Designing a minibinder for a GreA/GreB elongation factor

How can a small helical protein hold a surface where nonpolar side chains sit beside charged, polar loops? This site on the GreA/GreB family elongation factor from Nocardia carnea poses that problem, since covering its prolines and aromatic rings also takes water away from neighboring polar groups. All structures and binding effects described here are computed, not measured.

The target sequence is: MTSSSPIWLTMHAREQLEAELAELLAAQDTADAEAADQQDLLAARHQRTTRIAHIRNLLSNAVFGEDPPDDGIAEPGMVLTIRYDGTDDTETFLLGSRDAEHSDLEVYSPDSPLGAALTGARRGEQRSYKVPNGTEIAVTLLEAVPYGRTVTAASRPAR

The starting binder, 83 residues long, is: PSLREWVDIAVSFINYSKENGDEEYAFDAIAMLKRLLRVFDMSRDLIREIIRFLKAFIRETEMSEELRRELEKLIERLERRLQ

Computed backbone of the complex, before any changes:
Amino acid sequence: MTSSSPIWLTMHAREQLEAELAELLAAQDTADAEAADQQDLLAARHQRTTRIAHIRNLLSNAVFGEDPPDDGIAEPGMVLTIRYDGTDDTETFLLGSRDAEHSDLEVYSPDSPLGAALTGARRGEQRSYKVPNGTEIAVTLLEAVPYGRTVTAASRPAR
Amino acid sequence: PSLREWVDIAVSFINYSKENGDEEYAFDAIAMLKRLLRVFDMSRDLIREIIRFLKAFIRETEMSEELRRELEKLIERLERRLQ
Repeated sequence: MTSSSPIWLTMHAREQLEAELAELLAAQDTADAEAADQQDLLAARHQRTTRIAHIRNLLSNAVFGEDPPDDGIAEPGMVLTIRYDGTDDTETFLLGSRDAEHSDLEVYSPDSPLGAALTGARRGEQRSYKVPNGTEIAVTLLEAVPYGRTVTAASRPAR
Repeated sequence: PSLREWVDIAVSFINYSKENGDEEYAFDAIAMLKRLLRVFDMSRDLIREIIRFLKAFIRETEMSEELRRELEKLIERLERRLQ
């Protein structure tokens, strides 16, 4: 499952995940005593165990704060600009985990319909995804820039 | 797509999320609706329709704290537009 492309997160997100893990481990020690019945206990324990395992996997295997290669290929850690085909409508967003630090950019997960469709796309490439109602949405990748470049570029003087 | 078609798409994402337990679809729908609010001039009737739908989704569906918070923030933004 995790061998395909890396999960990209900021350093701030690392700190948040570590704090959440500590809270879940503490709640694990006490929450079982408060469950109303056997079924509720088992379901709550499963949800906590699953989340703990997921956080541990992220902390072990995710890429924290490293820019992807500046090669114009859409991948986690890139700020993407797309056009909705057949229109002049564009959108700019960060491709990454929603645990990324707060910024003015929208964040789309590589696991989401739009994010999954764009992962691996090169500049100029059209991608499409199906909407559950049967409609197909086509988009063209206009730009992919590492997140770290967008932050440092804002502070650079013009050439 | 027209504004109405985009709203129908967002609604279909939320319904799919509800039926399949895949909150990524609901988060994408929220992002879509936020963009539509920036890009299109939505009628007051359409905004009210969206608010009713989102409130029903929150009422009828178990969801993560994160998703509920994002939905509530979107509803609050929509309600401010009605003022």

The binder's helix 1 lies against target Y84, I137 and the stretch from V131 to N133. Helix 2 meets target Y108, P113 and several charged residues. Each candidate is made from, and compared with, the template, meaning the best design so far. Mutations always refer to the binder.

What does E24K+E66T do to the starting design? The predicted effect is neutral, so the template stays. In helix 2, E24 forms a salt bridge with target R98 but sits near the like charge of D111. Lysine gives up both and rests against target S109 and D111, so loss and relief may cancel. Position 66, in helix 4, only grazes target R98 either way.

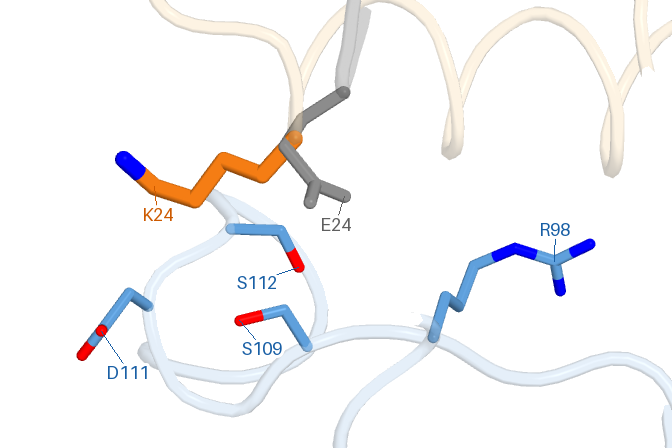
E24K is shown with target R98, S109, D111 and S112, with the old side chain gray, the new one orange and target residues blue. The close-ups each come from a single predicted structure, whose polar contacts are dashed; a bond that most other predictions lack is treated as absent in the text.

How does D28E+A31N, in helix 2, compare? Its predicted effect is positive, and it becomes the template. The longer E28 trades a hydrogen bond to target S112 for one to Y129, keeps the bond to the L114 backbone, and adds packing against P113 and L114. N31 lies on target Y108, as alanine did, but also hydrogen-bonds to the V107 backbone. Binder E66 gains a salt bridge with target R98. Better polar pairing plausibly helps, though neither mutation can be credited alone.

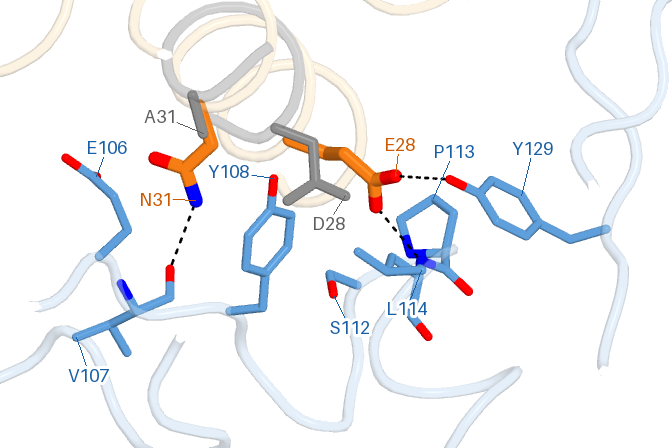
D28E+A31N is shown with target V107, Y108, S112, P113, L114 and Y129.

What follows from E24L+F27K? The predicted effect is negative. Leucine still touches target D111 and S112 but cannot pair with R98, and K27 largely loses the phenylalanine's packing against that arginine. A nonpolar group beside an aspartate and a lysine near an arginine could both be costly.

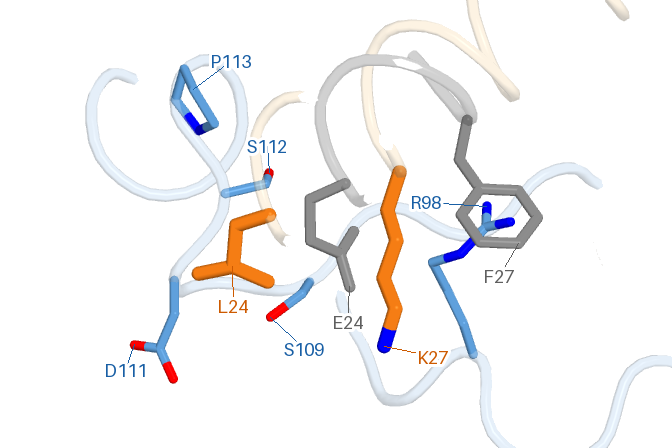
E24L+F27K is shown with target R98, D111 and S112.

What about E28L+K34H? Here the predicted effect is strongly negative. Leucine stays against target Y108 and P113 but cannot hydrogen-bond to Y129 or the L114 backbone. Farther along helix 2, histidine loses the salt bridge from K34 to target E106. Both mutations remove polar partners, and either may contribute.

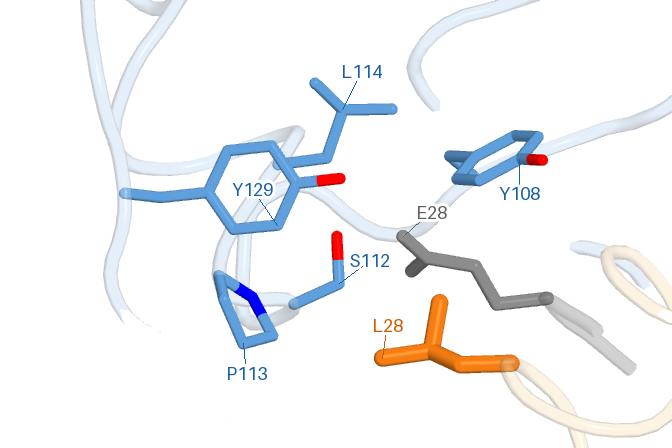
E28L is shown with target Y108, P113, L114 and Y129.

Does P1M+E66M change anything? The predicted effect is negligible, and the template stands. The binder's first residue only brushes the target, at T87 before and T135 after. M66 lies against target R98 and D99, replacing a glutamate that was attracted to one and repelled by the other, which may be an even trade.

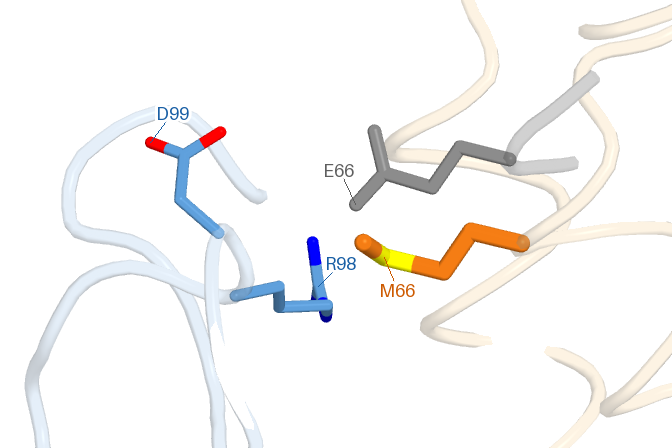
E66M is shown with target R98 and D99.

How does E28N+E66K fare? The predicted effect is neutral, so neither mutation is kept. The shorter N28 retains only its packing on target Y108, while K66 exchanges the R98 salt bridge for a hydrogen bond to that residue's backbone. The two hydrogen bonds of E28 thus seem dispensable, unless K66 compensates. Position 28 may simply suit a polar group better than leucine.

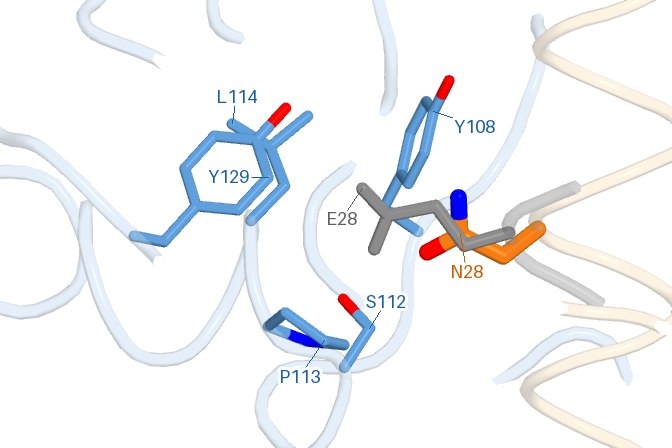
E28N is shown with target Y108, P113, L114 and Y129.

What happens in helix 1 with S12Q+F13L? The predicted effect is again neutral. Glutamine touches target N133, as serine does. The template's F13 packs against target P113, Y129, V131 and P132, whereas leucine just skims the last two. The ring's broad contact apparently adds little overall.

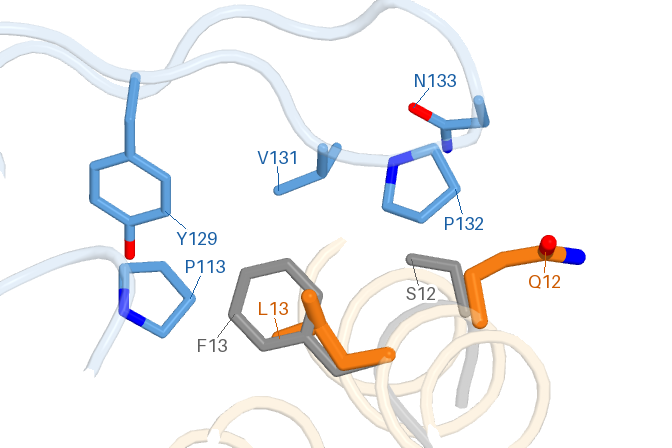
S12Q+F13L is shown with target P113, Y129, V131, P132 and N133.

What is the result of I9E+E24H? This pair has a negative predicted effect. E9 keeps the isoleucine's contact with target V131 and adds a hydrogen bond to T135, but brings a charge to a nonpolar surface. H24 stays by target D111 and S112 without the R98 salt bridge. Either change could account for the decline.

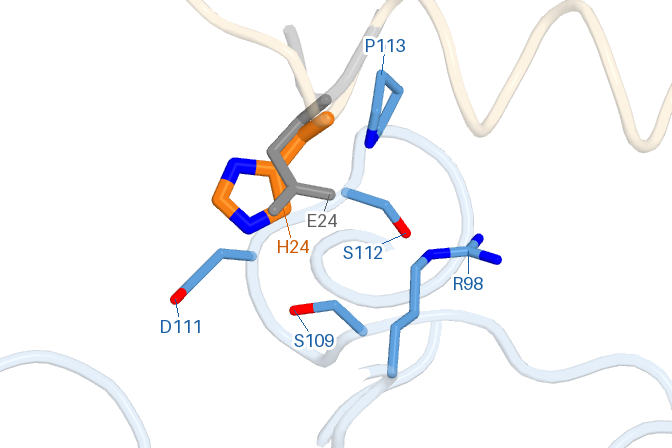
E24H is shown with target R98, D111 and S112.

Where does F13N+F40H leave the design? It is about where it was, with a neutral predicted effect. Asparagine makes only glancing contact with target V131 and P132, and position 40, in a binder loop, has no lasting target contact with either side chain. Even a small polar residue can apparently stand in for F13.

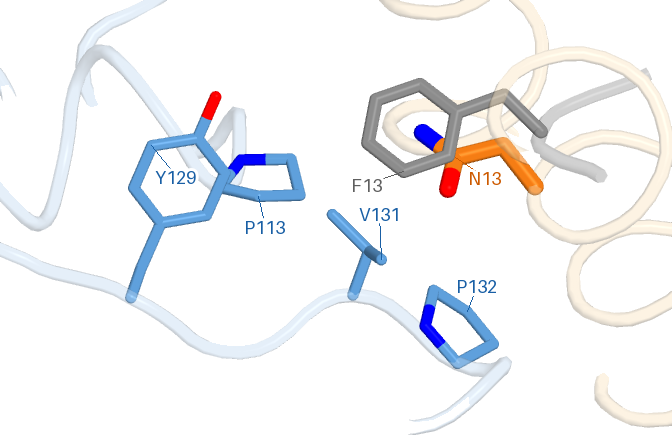
F13N is shown with target P113, Y129, V131 and P132.

What does Y16D+E24F bring? The predicted effect is large and negative. Aspartate still touches target P132 from helix 1, but offers a charge where tyrosine offered a flat ring, a common partner for proline. F24 loses the R98 salt bridge and covers target S109, D111 and S112, probably displacing water without replacing its hydrogen bonds.

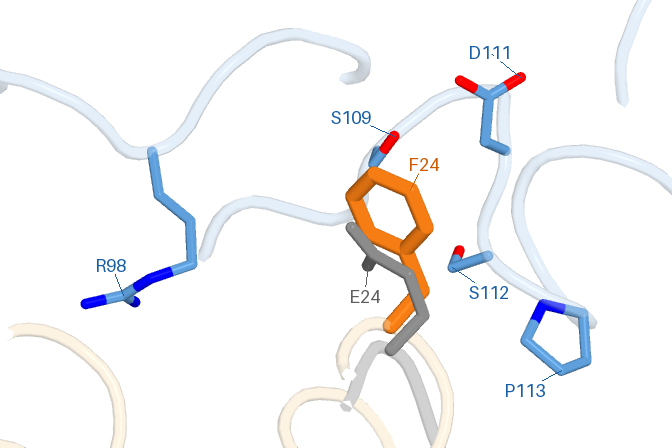
E24F is shown with target R98, S109, D111 and S112.

Is Y16K+E24F any different? Its predicted effect is also strongly negative. K16 touches target P132, F24 covers the same polar loop, and binder E66 loses its salt bridge with target R98. With opposite charges at 16 faring alike, the likelier causes are the missing tyrosine, the added phenylalanine, or both.

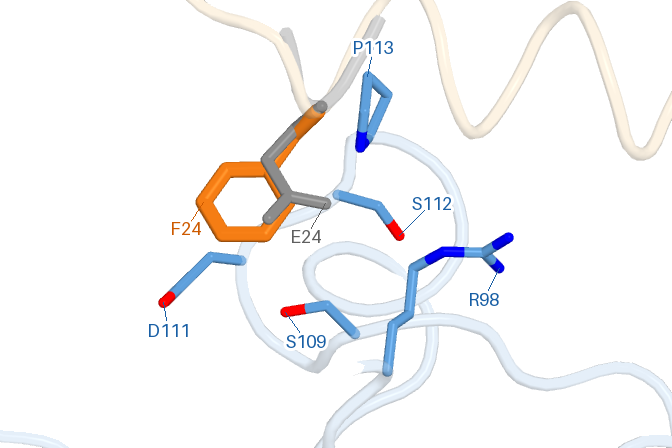
E24F, here accompanying Y16K, is shown with target R98, S109, D111 and S112.

How does helix 2 respond to R35H+R38Q? The predicted effect is neutral, leaving the template unchanged. R35 packs on target Y84 and forms salt bridges with D89 and E91. Histidine touches both acids and hydrogen-bonds to D89, which may be enough. Position 38 gives up only a marginal contact with target E106.

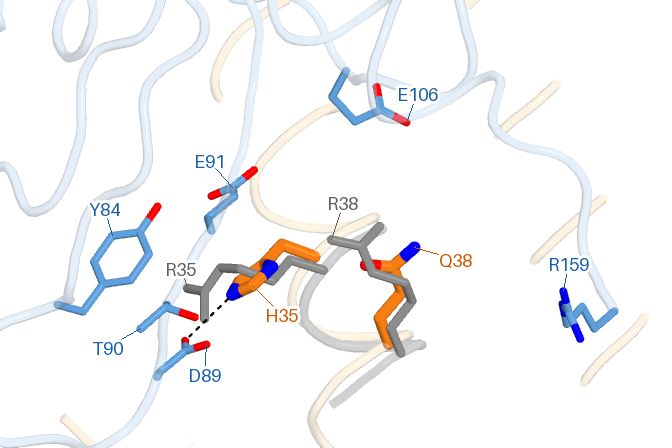
R35H+R38Q is shown with target Y84, D89, E91 and E106.

What comes of S12A+E28L? The predicted effect is negative. Alanine weakens the contact with target N133, and L28 again lacks hydrogen bonds to Y129 and the L114 backbone. Since asparagine is tolerated without those bonds, the trouble may be leucine's nonpolar bulk beside polar groups. The smaller decline than with E28L+K34H hints that K34 matters too.

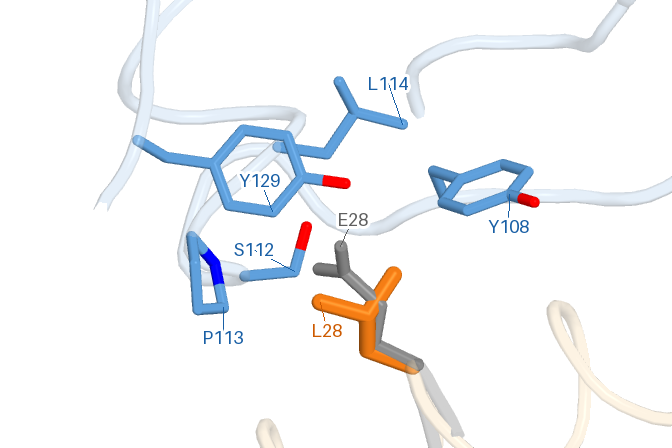
E28L, here accompanying S12A, is shown with target Y108, P113, L114 and Y129.

And F13I+Y25M? The predicted effect is sharply negative. I13 keeps target V131 and P132 but loses P113 and Y129, while M25, in helix 2, touches target P113 and P132 just as tyrosine does. Contacts alone do not explain the drop. Because other replacements of F13 are tolerated, suspicion falls on losing the Y25 ring between two prolines, or on isoleucine's branched shape.

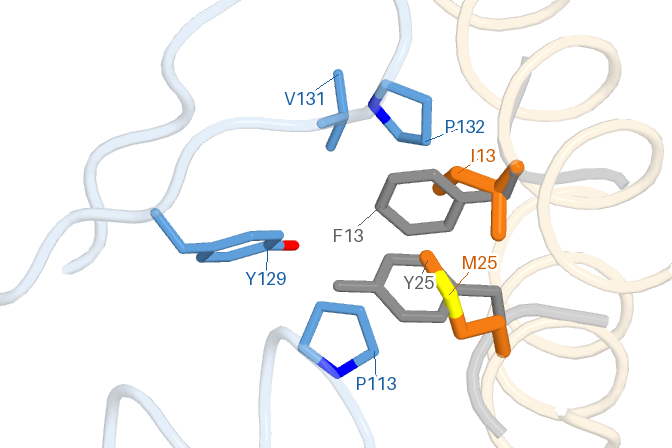
F13I+Y25M is shown with target P113, Y129, V131 and P132.

What does S12D+E24M do? It has a large negative predicted effect. D12 shifts from target N133 to the nonpolar P132, and M24 lies against target D111 and S112 with no bridge to R98. Binder E28 also loses its hydrogen bond to target Y129. Both new side chains seem poorly matched to their neighbors.

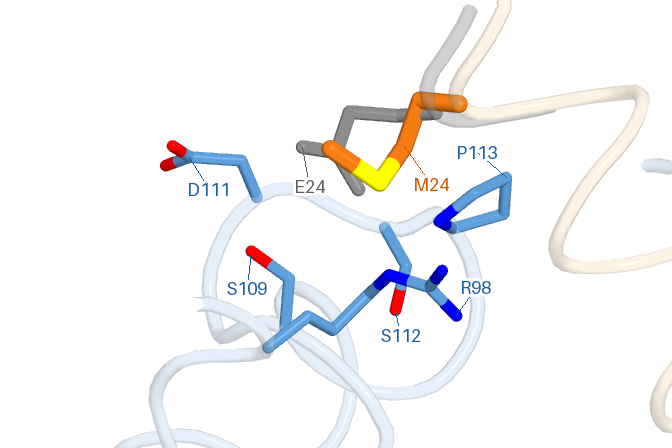
E24M is shown with target R98, D111 and S112.

How does P1M+F13M turn out? The predicted effect is positive, and this candidate becomes the template. M1 only brushes target T135. M13 packs on target V131 and P132, giving up P113 and Y129, while binder I9 gains contact with target T135 and I137. P1M made no difference alongside E66M, so F13M is the likelier contributor. Isoleucine touches the same two residues, so any advantage may lie in methionine's flexible, unbranched shape.

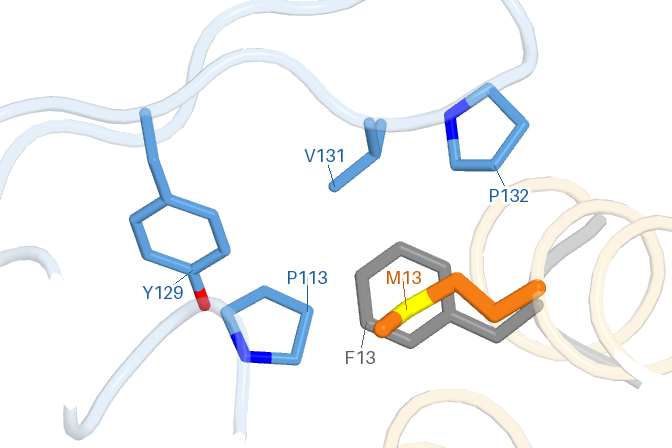
F13M is shown with target P113, Y129, V131 and P132.

What does Y16I+E24F do to this template? Its predicted effect is negative, and it is not kept. I16 preserves contact with target P132, while F24 again trades the R98 salt bridge for contact across S109, D111 and S112. Binder E70 picks up a bridge to target R98, which does not rescue the design. The milder decline could mean that position 16 prefers a nonpolar residue to a charged one, although the template also differs.

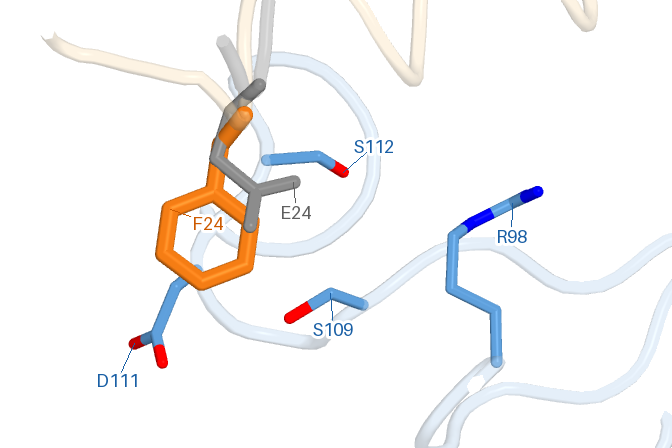
E24F, here accompanying Y16I, is shown with target R98, S109, D111 and S112.

The best design overall carries P1M+F13M+D28E+A31N. Its predicted binding is far better than that of the starting design, and its interface is modelled with confidence.

Its sequence is: MSLREWVDIAVSMINYSKENGDEEYAFEAINMLKRLLRVFDMSRDLIREIIRFLKAFIRETEMSEELRRELEKLIERLERRLQ

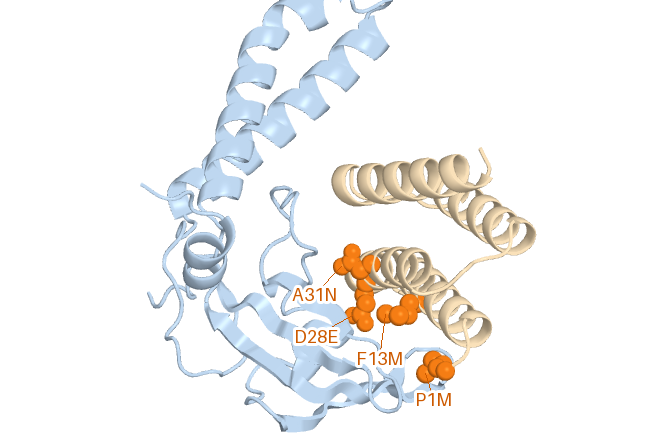
The final complex is shown with the target pale blue, the binder pale orange and side chains that differ from the start as orange spheres.

What, then, does this target want from a binder? The predictions favor nonpolar coverage from helix 1, with W6 on target Y84 and I137, I9 on target V131 and I137, and a flexible methionine at 13 on target V131 and P132. They also favor keeping binder Y16 and Y25 against the target's prolines. These preferences are inferred from paired mutations, and W6 is untested.

Along helix 2, the predictions favor polar side chains: E28 reaching target Y129 and the L114 backbone, N31 bonding to the target V107 backbone, and K34 pairing with target E106. Position 24, between target R98 and D111, appears to want a charged residue, with glutamate retained and lysine tolerated. Position 35 accepts arginine or histidine beside target D89 and E91, and positions 38, 40 and 66 look permissive.

The predictions argue against nonpolar residues or histidine at 24, leucine at 28, and charges at 9 or 16. Aspartate at 12, lysine at 27 and the pairing of I13 with M25 also warrant caution. Across this site, matching each side chain to the polarity of its neighbors appears to matter more than adding contacts.